Scientist: The target is the magnesium and cobalt efflux protein CorC from Bacteroidota: MDNTFEWKKLVRPAFFVPENKKIDDLLKEFQTKKTHLSVVVDEYGGTSGIITLEDVIEEIVGEINDEFDVNEPVYEKIDEKTYIFEAKTSLNDFCKILEIDDAIFDEVRGEADSLGGLILELNGKIPARNHSTRIKNFNFVIDTVDKRRIKKIKVIIDA

The starting minibinder is: SMKKEKVKKIVYNMVMIYMEMQDVEDVTELERRIDRLMSQLKKLLGNSSLYKRIRRNFAALAN

This is the structural model for those sequences.
Amino acid sequence: MDNTFEWKKLVRPAFFVPENKKIDDLLKEFQTKKTHLSVVVDEYGGTSGIITLEDVIEEIVGEINDEFDVNEPVYEKIDEKTYIFEAKTSLNDFCKILEIDDAIFDEVRGEADSLGGLILELNGKIPARNHSTRIKNFNFVIDTVDKRRIKKIKVIIDA
Amino acid sequence: SMKKEKVKKIVYNMVMIYMEMQDVEDVTELERRIDRLMSQLKKLLGNSSLYKRIRRNFAALAN
């Protein structure tokens, strides 16, 4: 089994890239070599990882989050009843993370898709830090805010 | 997201078509397929900066 890799090379030869290869140049090289797998090599000729064509495409497309869907829910669990969420967290992701039914927002969400959007919808303006908005058994407290947007929201769960 | 996955799949298919173009003398049908995929991208992304970046990358692949 220790030599099985060598003759599988004839079916799909690996191509090697240095660690400093730029992403746009790598896309061209994948196309030119008709492959979708590369092996990253360091300055001593050792392997340091792999990069796939899908990784390159993910990197190029990753900017789509700025215009369409910011879907990296970063949150912090303070204790069993207290969380800090980024305000851009979608209501769907919020409900998934807390394992709750999103129907609790049906009567109040309007066109809002995020926690920050929900709070803005309910208040009509960007509220000050520490402003509290209660929906059902959840208390949404502004944790971090600037002139342009709410950044983080503390969520406190009753009983 | 679903939109992000659709865009990724379209871009992946375009790369595969450009790979195939290296093996054929008459690229007419392959170019039509690229045009259709670029139209789908424009419908999804509009004239966004992302659409323009993708278009630039694929213009480079065509040359």
């Amino acid at each position: 089994m220790d030599n099985t890799f060598e003759w599988k090379k004839l079916v799909r030869p690996a191509f090697f890239v240095p660690e400093n290869k730029k992403i746009d140049d790598l896309l061209k090289e994948f196309q030119t070599k008709k492959t979708h797998l590369s092996v990253v090599v360091d300055e001593y000729g050792g392997t340091s990882g792999i990069i796939t064509l899908e990784d390159v495409i993910e990197e190029i497309v990753g900017e789509i989050n700025d215009e369409f869907d910011v879907n990296e829910p970063v949150y912090e669990k303070i204790d069993e009843k207290t969380y800090i969420f980024e305000a851009k967290t979608s209501l769907n992701d919020f409900c998934k993370i807390l394992e709750i039914d999103d129907a609790i927002f049906d009567e109040v969400r309007g066109e809002a898709d995020s926690l920050g959007g929900l709070i803005l919808e309910l208040n009509g303006k960007i509220p000050a830090r520490n402003h509290s908005t209660r929906i059902k058994n959840f208390n949404f407290v502004i944790d971090t805010v600037d002139k342009r947007r709410i950044k983080k929201i503390k969520v406190i769960i009753d009983a | 997201s679903m939109k992000k996955e659709k865009v990724k799949k379209i871009v992946y298919n375009m790369v595969m078509i450009y790979m195939e173009m290296q093996d054929v003398e008459d690229v007419t049908e392959l170019e039509r397929r690229i045009d259709r995929l670029m139209s789908q991208l424009k419908k999804l992304l509009g004239n966004s900066s992302l659409y323009k970046r993708i278009r630039r990358n694929f213009a480079a692949l065509a040359n």

Every structure and binding effect here is a computer prediction rather than a measurement.

What does the binder mutation S1K do?

Colleague: It ranks about level with the start, which remains the running best. Neither serine nor lysine keeps a steady hold on the target from this loop at the binder's tip.

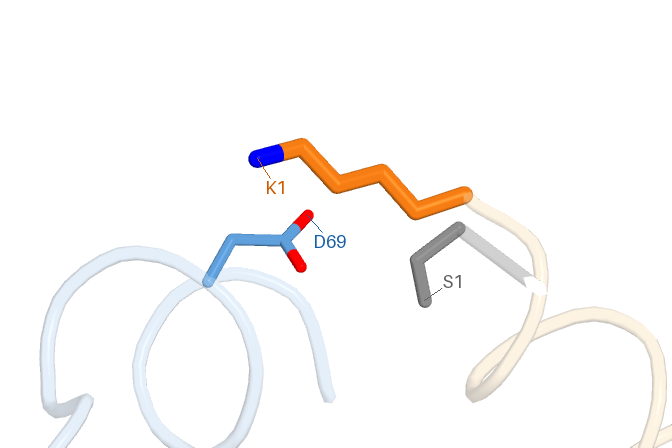
S1K is shown with target Asp69, with the old side chain gray, the new one orange and the target residue blue. Throughout, dashed lines are the polar contacts of just the one model drawn; a bond that most other predictions lack is treated as absent in the text.

Scientist: What about L61M, in helix 3?

Colleague: This mutant is predicted to bind more tightly and becomes the running best. Leucine lies against target Lys28 and Gln31. Methionine keeps both and reaches Leu27 as the pose shifts, though a backbone hydrogen bond to Lys28 goes. Its longer, flexible chain may fit this patch better.

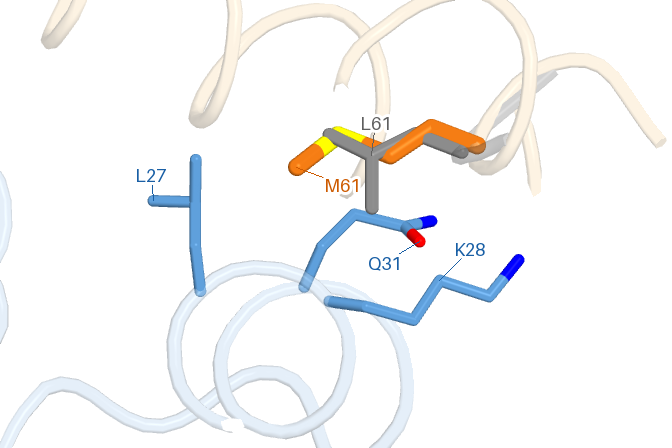
L61M is shown with target Leu27, Lys28 and Gln31.

Scientist: And M61Y at the same position?

Colleague: It ranks lower, so methionine stays. Tyrosine only grazes target Gln31 and loses Leu27 and Lys28, suggesting that a rigid ring cannot settle where methionine does.

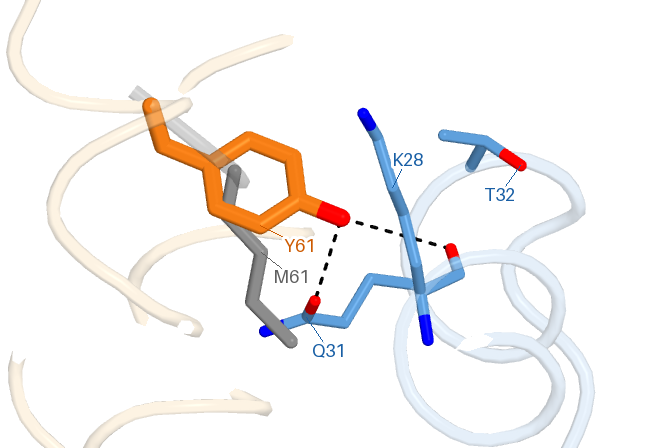
M61Y appears with target Lys28, Gln31 and Thr32.

Scientist: How do K43W, S49R and R53D fare together?

Colleague: They are predicted to diminish binding and are dropped. In helix 3, binder Ser49 loses its hydrogen bond to target Glu67, and position 53 loses a salt bridge to target Asp24 and contact with Ile60. Position 43, in helix 2, has no steady contact either way. The lost polar pairs may be responsible, but no single mutation is isolated.

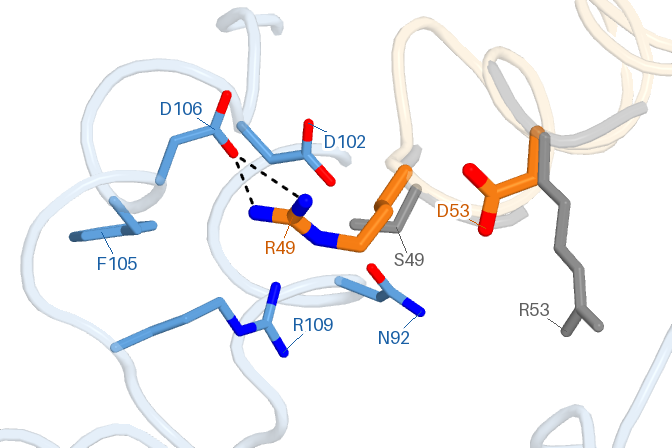
R53D and S49R are shown with target Asn92, Asp102, Phe105, Asp106 and Arg109.

Scientist: What happens with K8L, Y12K and K43Y?

Colleague: Predicted binding is about the same, and the running best stands. In helix 1, Leu8 gives up a salt bridge to target Glu58, while Lys12 forms one with target Glu54 but loses tyrosine's contact with Leu53. Binder Tyr43 just brushes target Lys88. Gains and losses may cancel.

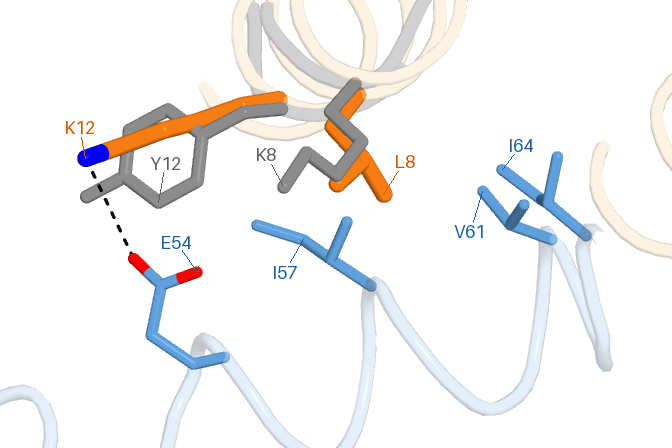
Y12K and K8L appear with target Glu54, Ile57, Val61 and Ile64.

Scientist: And N57I, in helix 3?

Colleague: It is predicted to boost binding and is carried forward. Asparagine touches target Asp24 and Leu27, isoleucine only Asp24, so the local contacts don't explain the gain. It may arise elsewhere: binder Val15 now meets target Leu27, and binder Tyr18 gains a backbone hydrogen bond with target Gln31.

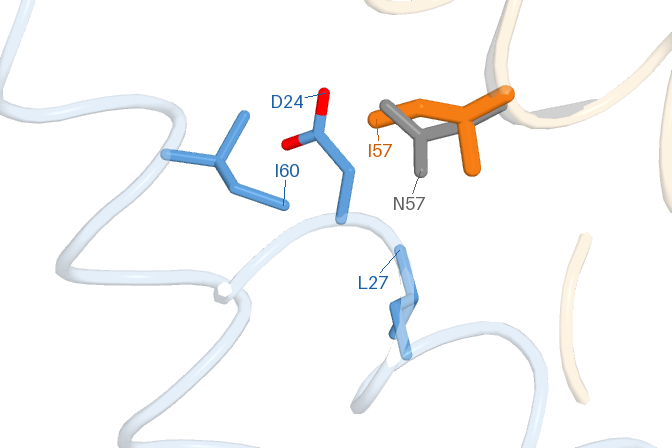
N57I is shown with target Asp24, Leu27 and Ile60.

Scientist: What about M16E and I54L, with the reversal I57N?

Colleague: The combination ranks higher and becomes the running best. In helix 1, Glu16 hydrogen-bonds to target His36, which methionine simply rested against. The restored Asn57 hydrogen-bonds to target Asp24 and touches Leu27, while Leu54, like isoleucine, only skims target Ile60. The pose shifts, bringing binder Tyr12 and Met19 against His36 too. The credit cannot be divided among the mutations.

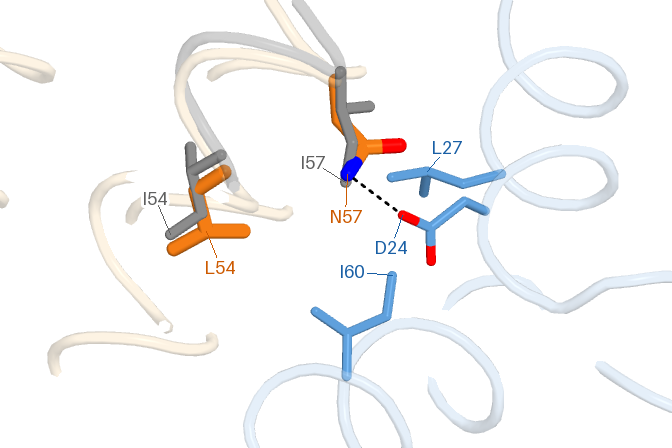
I57N and I54L appear with target Asp24, Leu27 and Ile60.

Scientist: How do K3E, K4I and M19F do, all in helix 1?

Colleague: That mutant is predicted to bind far more weakly and is discarded. Ile4 loses lysine's salt bridge to target Glu58. Phe19 trades target Lys34 for Phe30 and Leu53 in a shifted pose, and position 3 still has no steady partner. The lost charge pair or the bulky ring could be the cause.

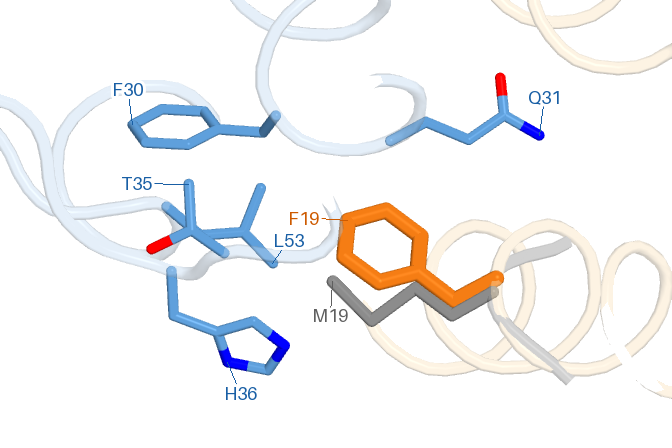
M19F is shown with target Phe30, Gln31, Thr35, His36 and Leu53.

Scientist: And Q22L, further along that helix?

Colleague: The ranking hardly moves, so glutamine stays. Leucine cannot hydrogen-bond to the backbone of target Gln31 as glutamine does, but it keeps Lys34 and adds Thr32, which may compensate.

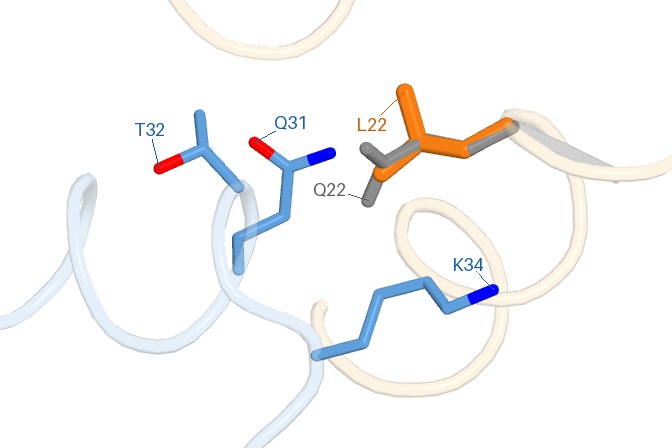
Q22L appears with target Gln31, Thr32 and Lys34.

Scientist: What does L54Q do in helix 3?

Colleague: It is predicted to diminish binding, and leucine is kept. Both side chains graze target Ile60, and glutamine also brushes Leu27, which explains little. A polar amide may suit these hydrophobic surroundings poorly, and binder Leu50 also loses target Val61.

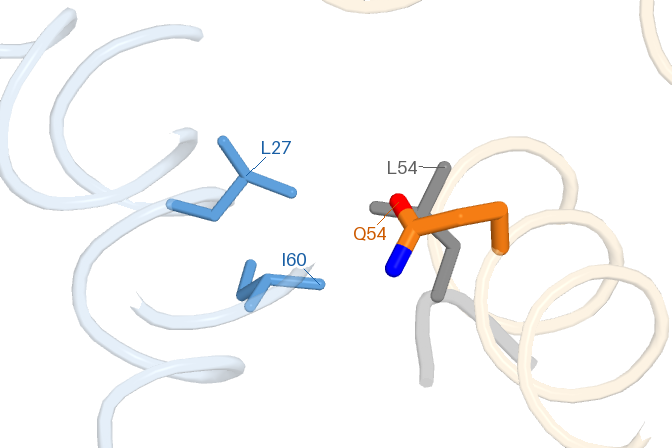
L54Q is shown with target Leu27 and Ile60.

Scientist: What about E16Q?

Colleague: It ranks about the same, leaving Glu16 in place. The hydrogen bond to target His36 gives way to faint contact with His36 and Leu53, so neither that bond nor the negative charge seems essential.

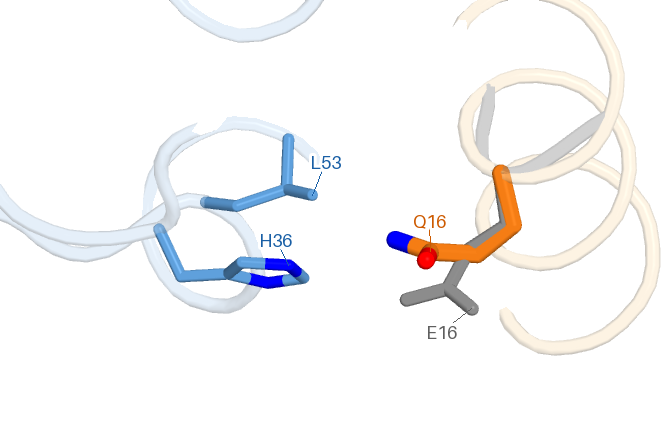
E16Q appears with target His36 and Leu53.

Scientist: And K4R?

Colleague: Predicted binding is essentially unchanged, and lysine stays. Arginine keeps the salt bridge to target Glu58 while exchanging Val61 for Gly62 and Asn65. Either positive side chain appears to serve.

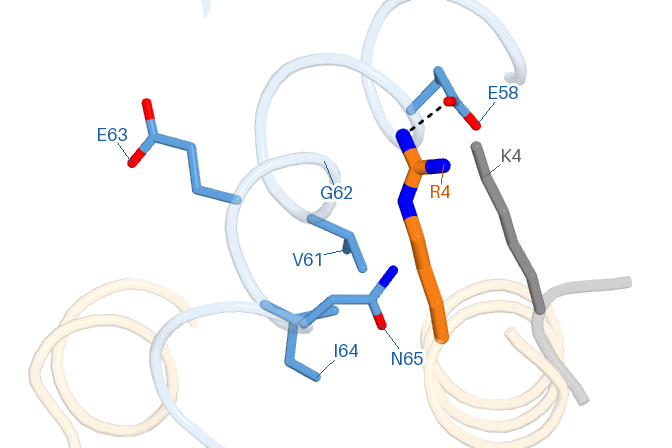
K4R is shown with target Glu58, Val61, Gly62 and Asn65.

Scientist: How about its neighbour, K3N?

Colleague: This mutant ranks alongside the running best and is not adopted. Binder Lys3 has no lasting target contact, and asparagine only skims target Phe68 and Glu72, so little seems at stake.

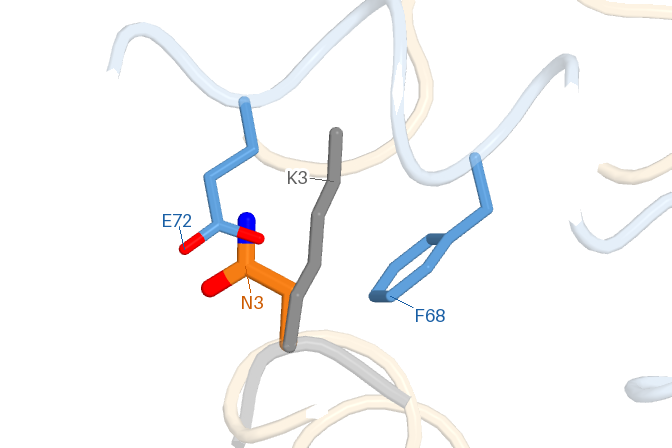
K3N appears with target Phe68 and Glu72.

Scientist: What comes of combining K3E, Y18I and A60L?

Colleague: The mutant ranks far lower and is set aside. Binder Ile18 still touches target Gln31, but the backbone hydrogen bond is gone. Binder Glu3 meets target Phe68, and binder Leu60 leans on target Lys28. The binder adopts a different pose, so these contacts may reflect a poorer overall fit, with no one mutation clearly to blame.

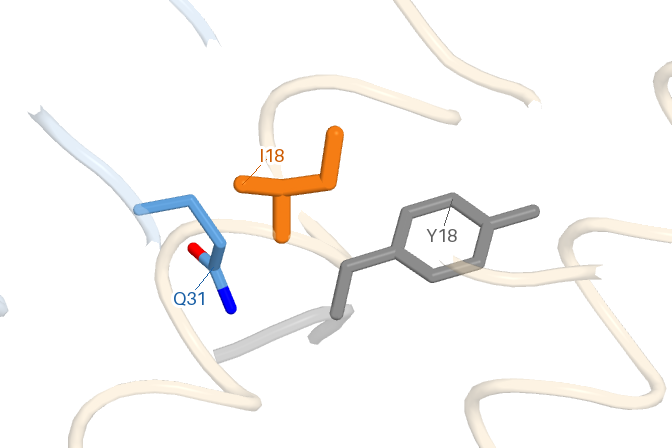
Y18I is shown with target Gln31.

Scientist: And A60E alone, in helix 3?

Colleague: It makes little difference to predicted binding, so alanine remains. A glancing contact with target Lys28 becomes a backbone hydrogen bond, but no salt bridge appears despite the opposite charges.

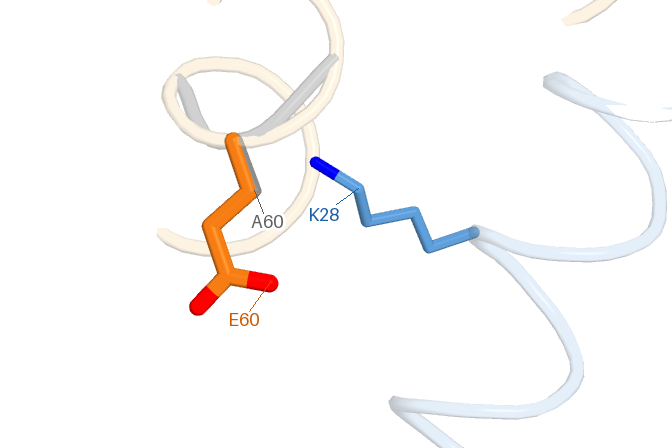
A60E appears with target Lys28.

Scientist: What does M61F do?

Colleague: It is predicted to diminish binding sharply, and methionine is retained. Phenylalanine loses target Leu27 and Gln31 and finds no steady replacement, while binder Tyr18 loses its backbone hydrogen bond. As with tyrosine, an aromatic ring seems to be a poor shape for this patch.

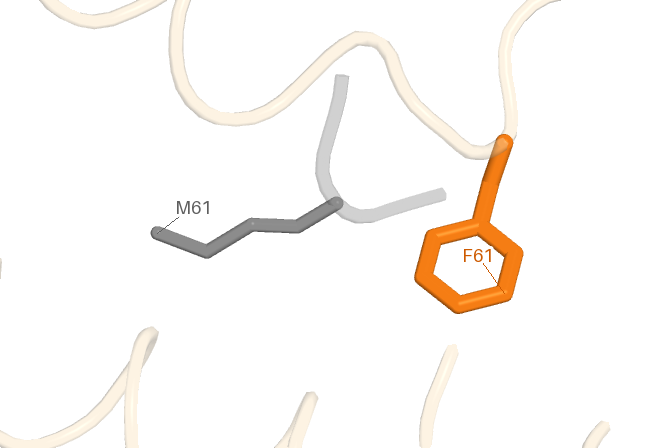
M61F is shown with no target residue close enough to be drawn.

Scientist: How about E16K, D23L and L50E?

Colleague: Together they rank far lower and are rejected. In the running best, Glu16 hydrogen-bonds to target His36, Asp23 pairs with target Lys34, and Leu50 covers target Ile60 and Val61. The mutant cannot be placed reliably, so its contacts are unknown. Removing a salt bridge and putting a charge against a hydrophobic patch are plausible costs.

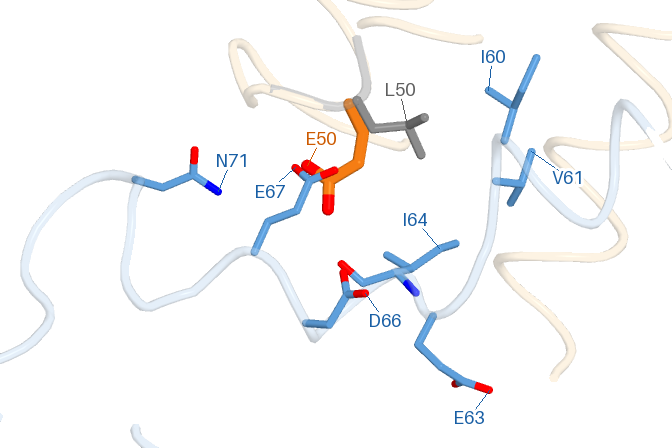
L50E is laid onto the earlier pose, with target residues including Ile60, Val61 and Ile64.

Scientist: And R53M?

Colleague: It is predicted to bind far more weakly, so arginine stays. Methionine preserves contact with target Ile60 but cannot form the salt bridge to Asp24, and binder Asn57 lets go of Asp24 as well. This single mutation suggests that arginine's charged tip anchors helix 3.

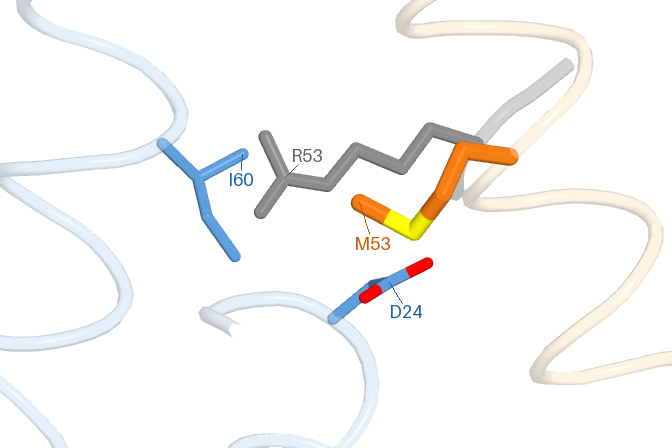
R53M appears with target Asp24 and Ile60.

Scientist: Which design is best overall?

Colleague: The one carrying M16E, I54L and L61M, with Asn57 restored. It is predicted to bind far more tightly than the start: SMKKEKVKKIVYNMVEIYMEMQDVEDVTELERRIDRLMSQLKKLLGNSSLYKRLRRNFAAMAN

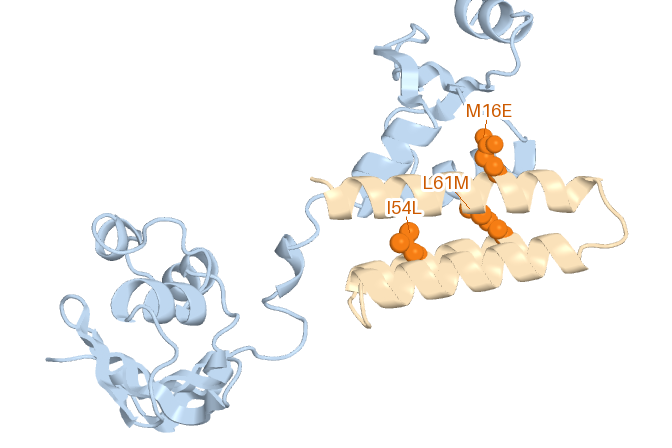
The final complex shows the target in pale blue and the binder in pale orange, with side chains that differ from the start as orange spheres.

Scientist: What does this target want from a binder?

Colleague: The predictions favor two helices covering a hydrophobic surface, with polar partners around it. Binder Val7, Val11, Tyr12, Val15 and Leu50 cover target Leu53, Ile57, Ile60 and Val61. The clearest preferences are for arginine at binder position 53, facing target Asp24, and flexible methionine at 61, against target Leu27 and Gln31. Leucine is favored over glutamine at 54. Position 57 is less settled: isoleucine ranks higher as a single mutation, yet the best design has asparagine.

Around that centre, binder Lys4 and Lys8 pair with target Glu58, binder Asp23 with target Lys34, and binder Ser49 with target Glu67, while binder Tyr18 and Met19 meet target Gln31. Their individual worth is uncertain, since they are replaced only in combinations, apart from the neutral K4R. Binder positions 1, 3, 16, 22 and 60 tolerate the single mutations tried.

The predictions argue against aromatic rings at 61, losing the positive charge at 53 and, more tentatively, placing polar or charged side chains at 54 and 50, beside target Ile60.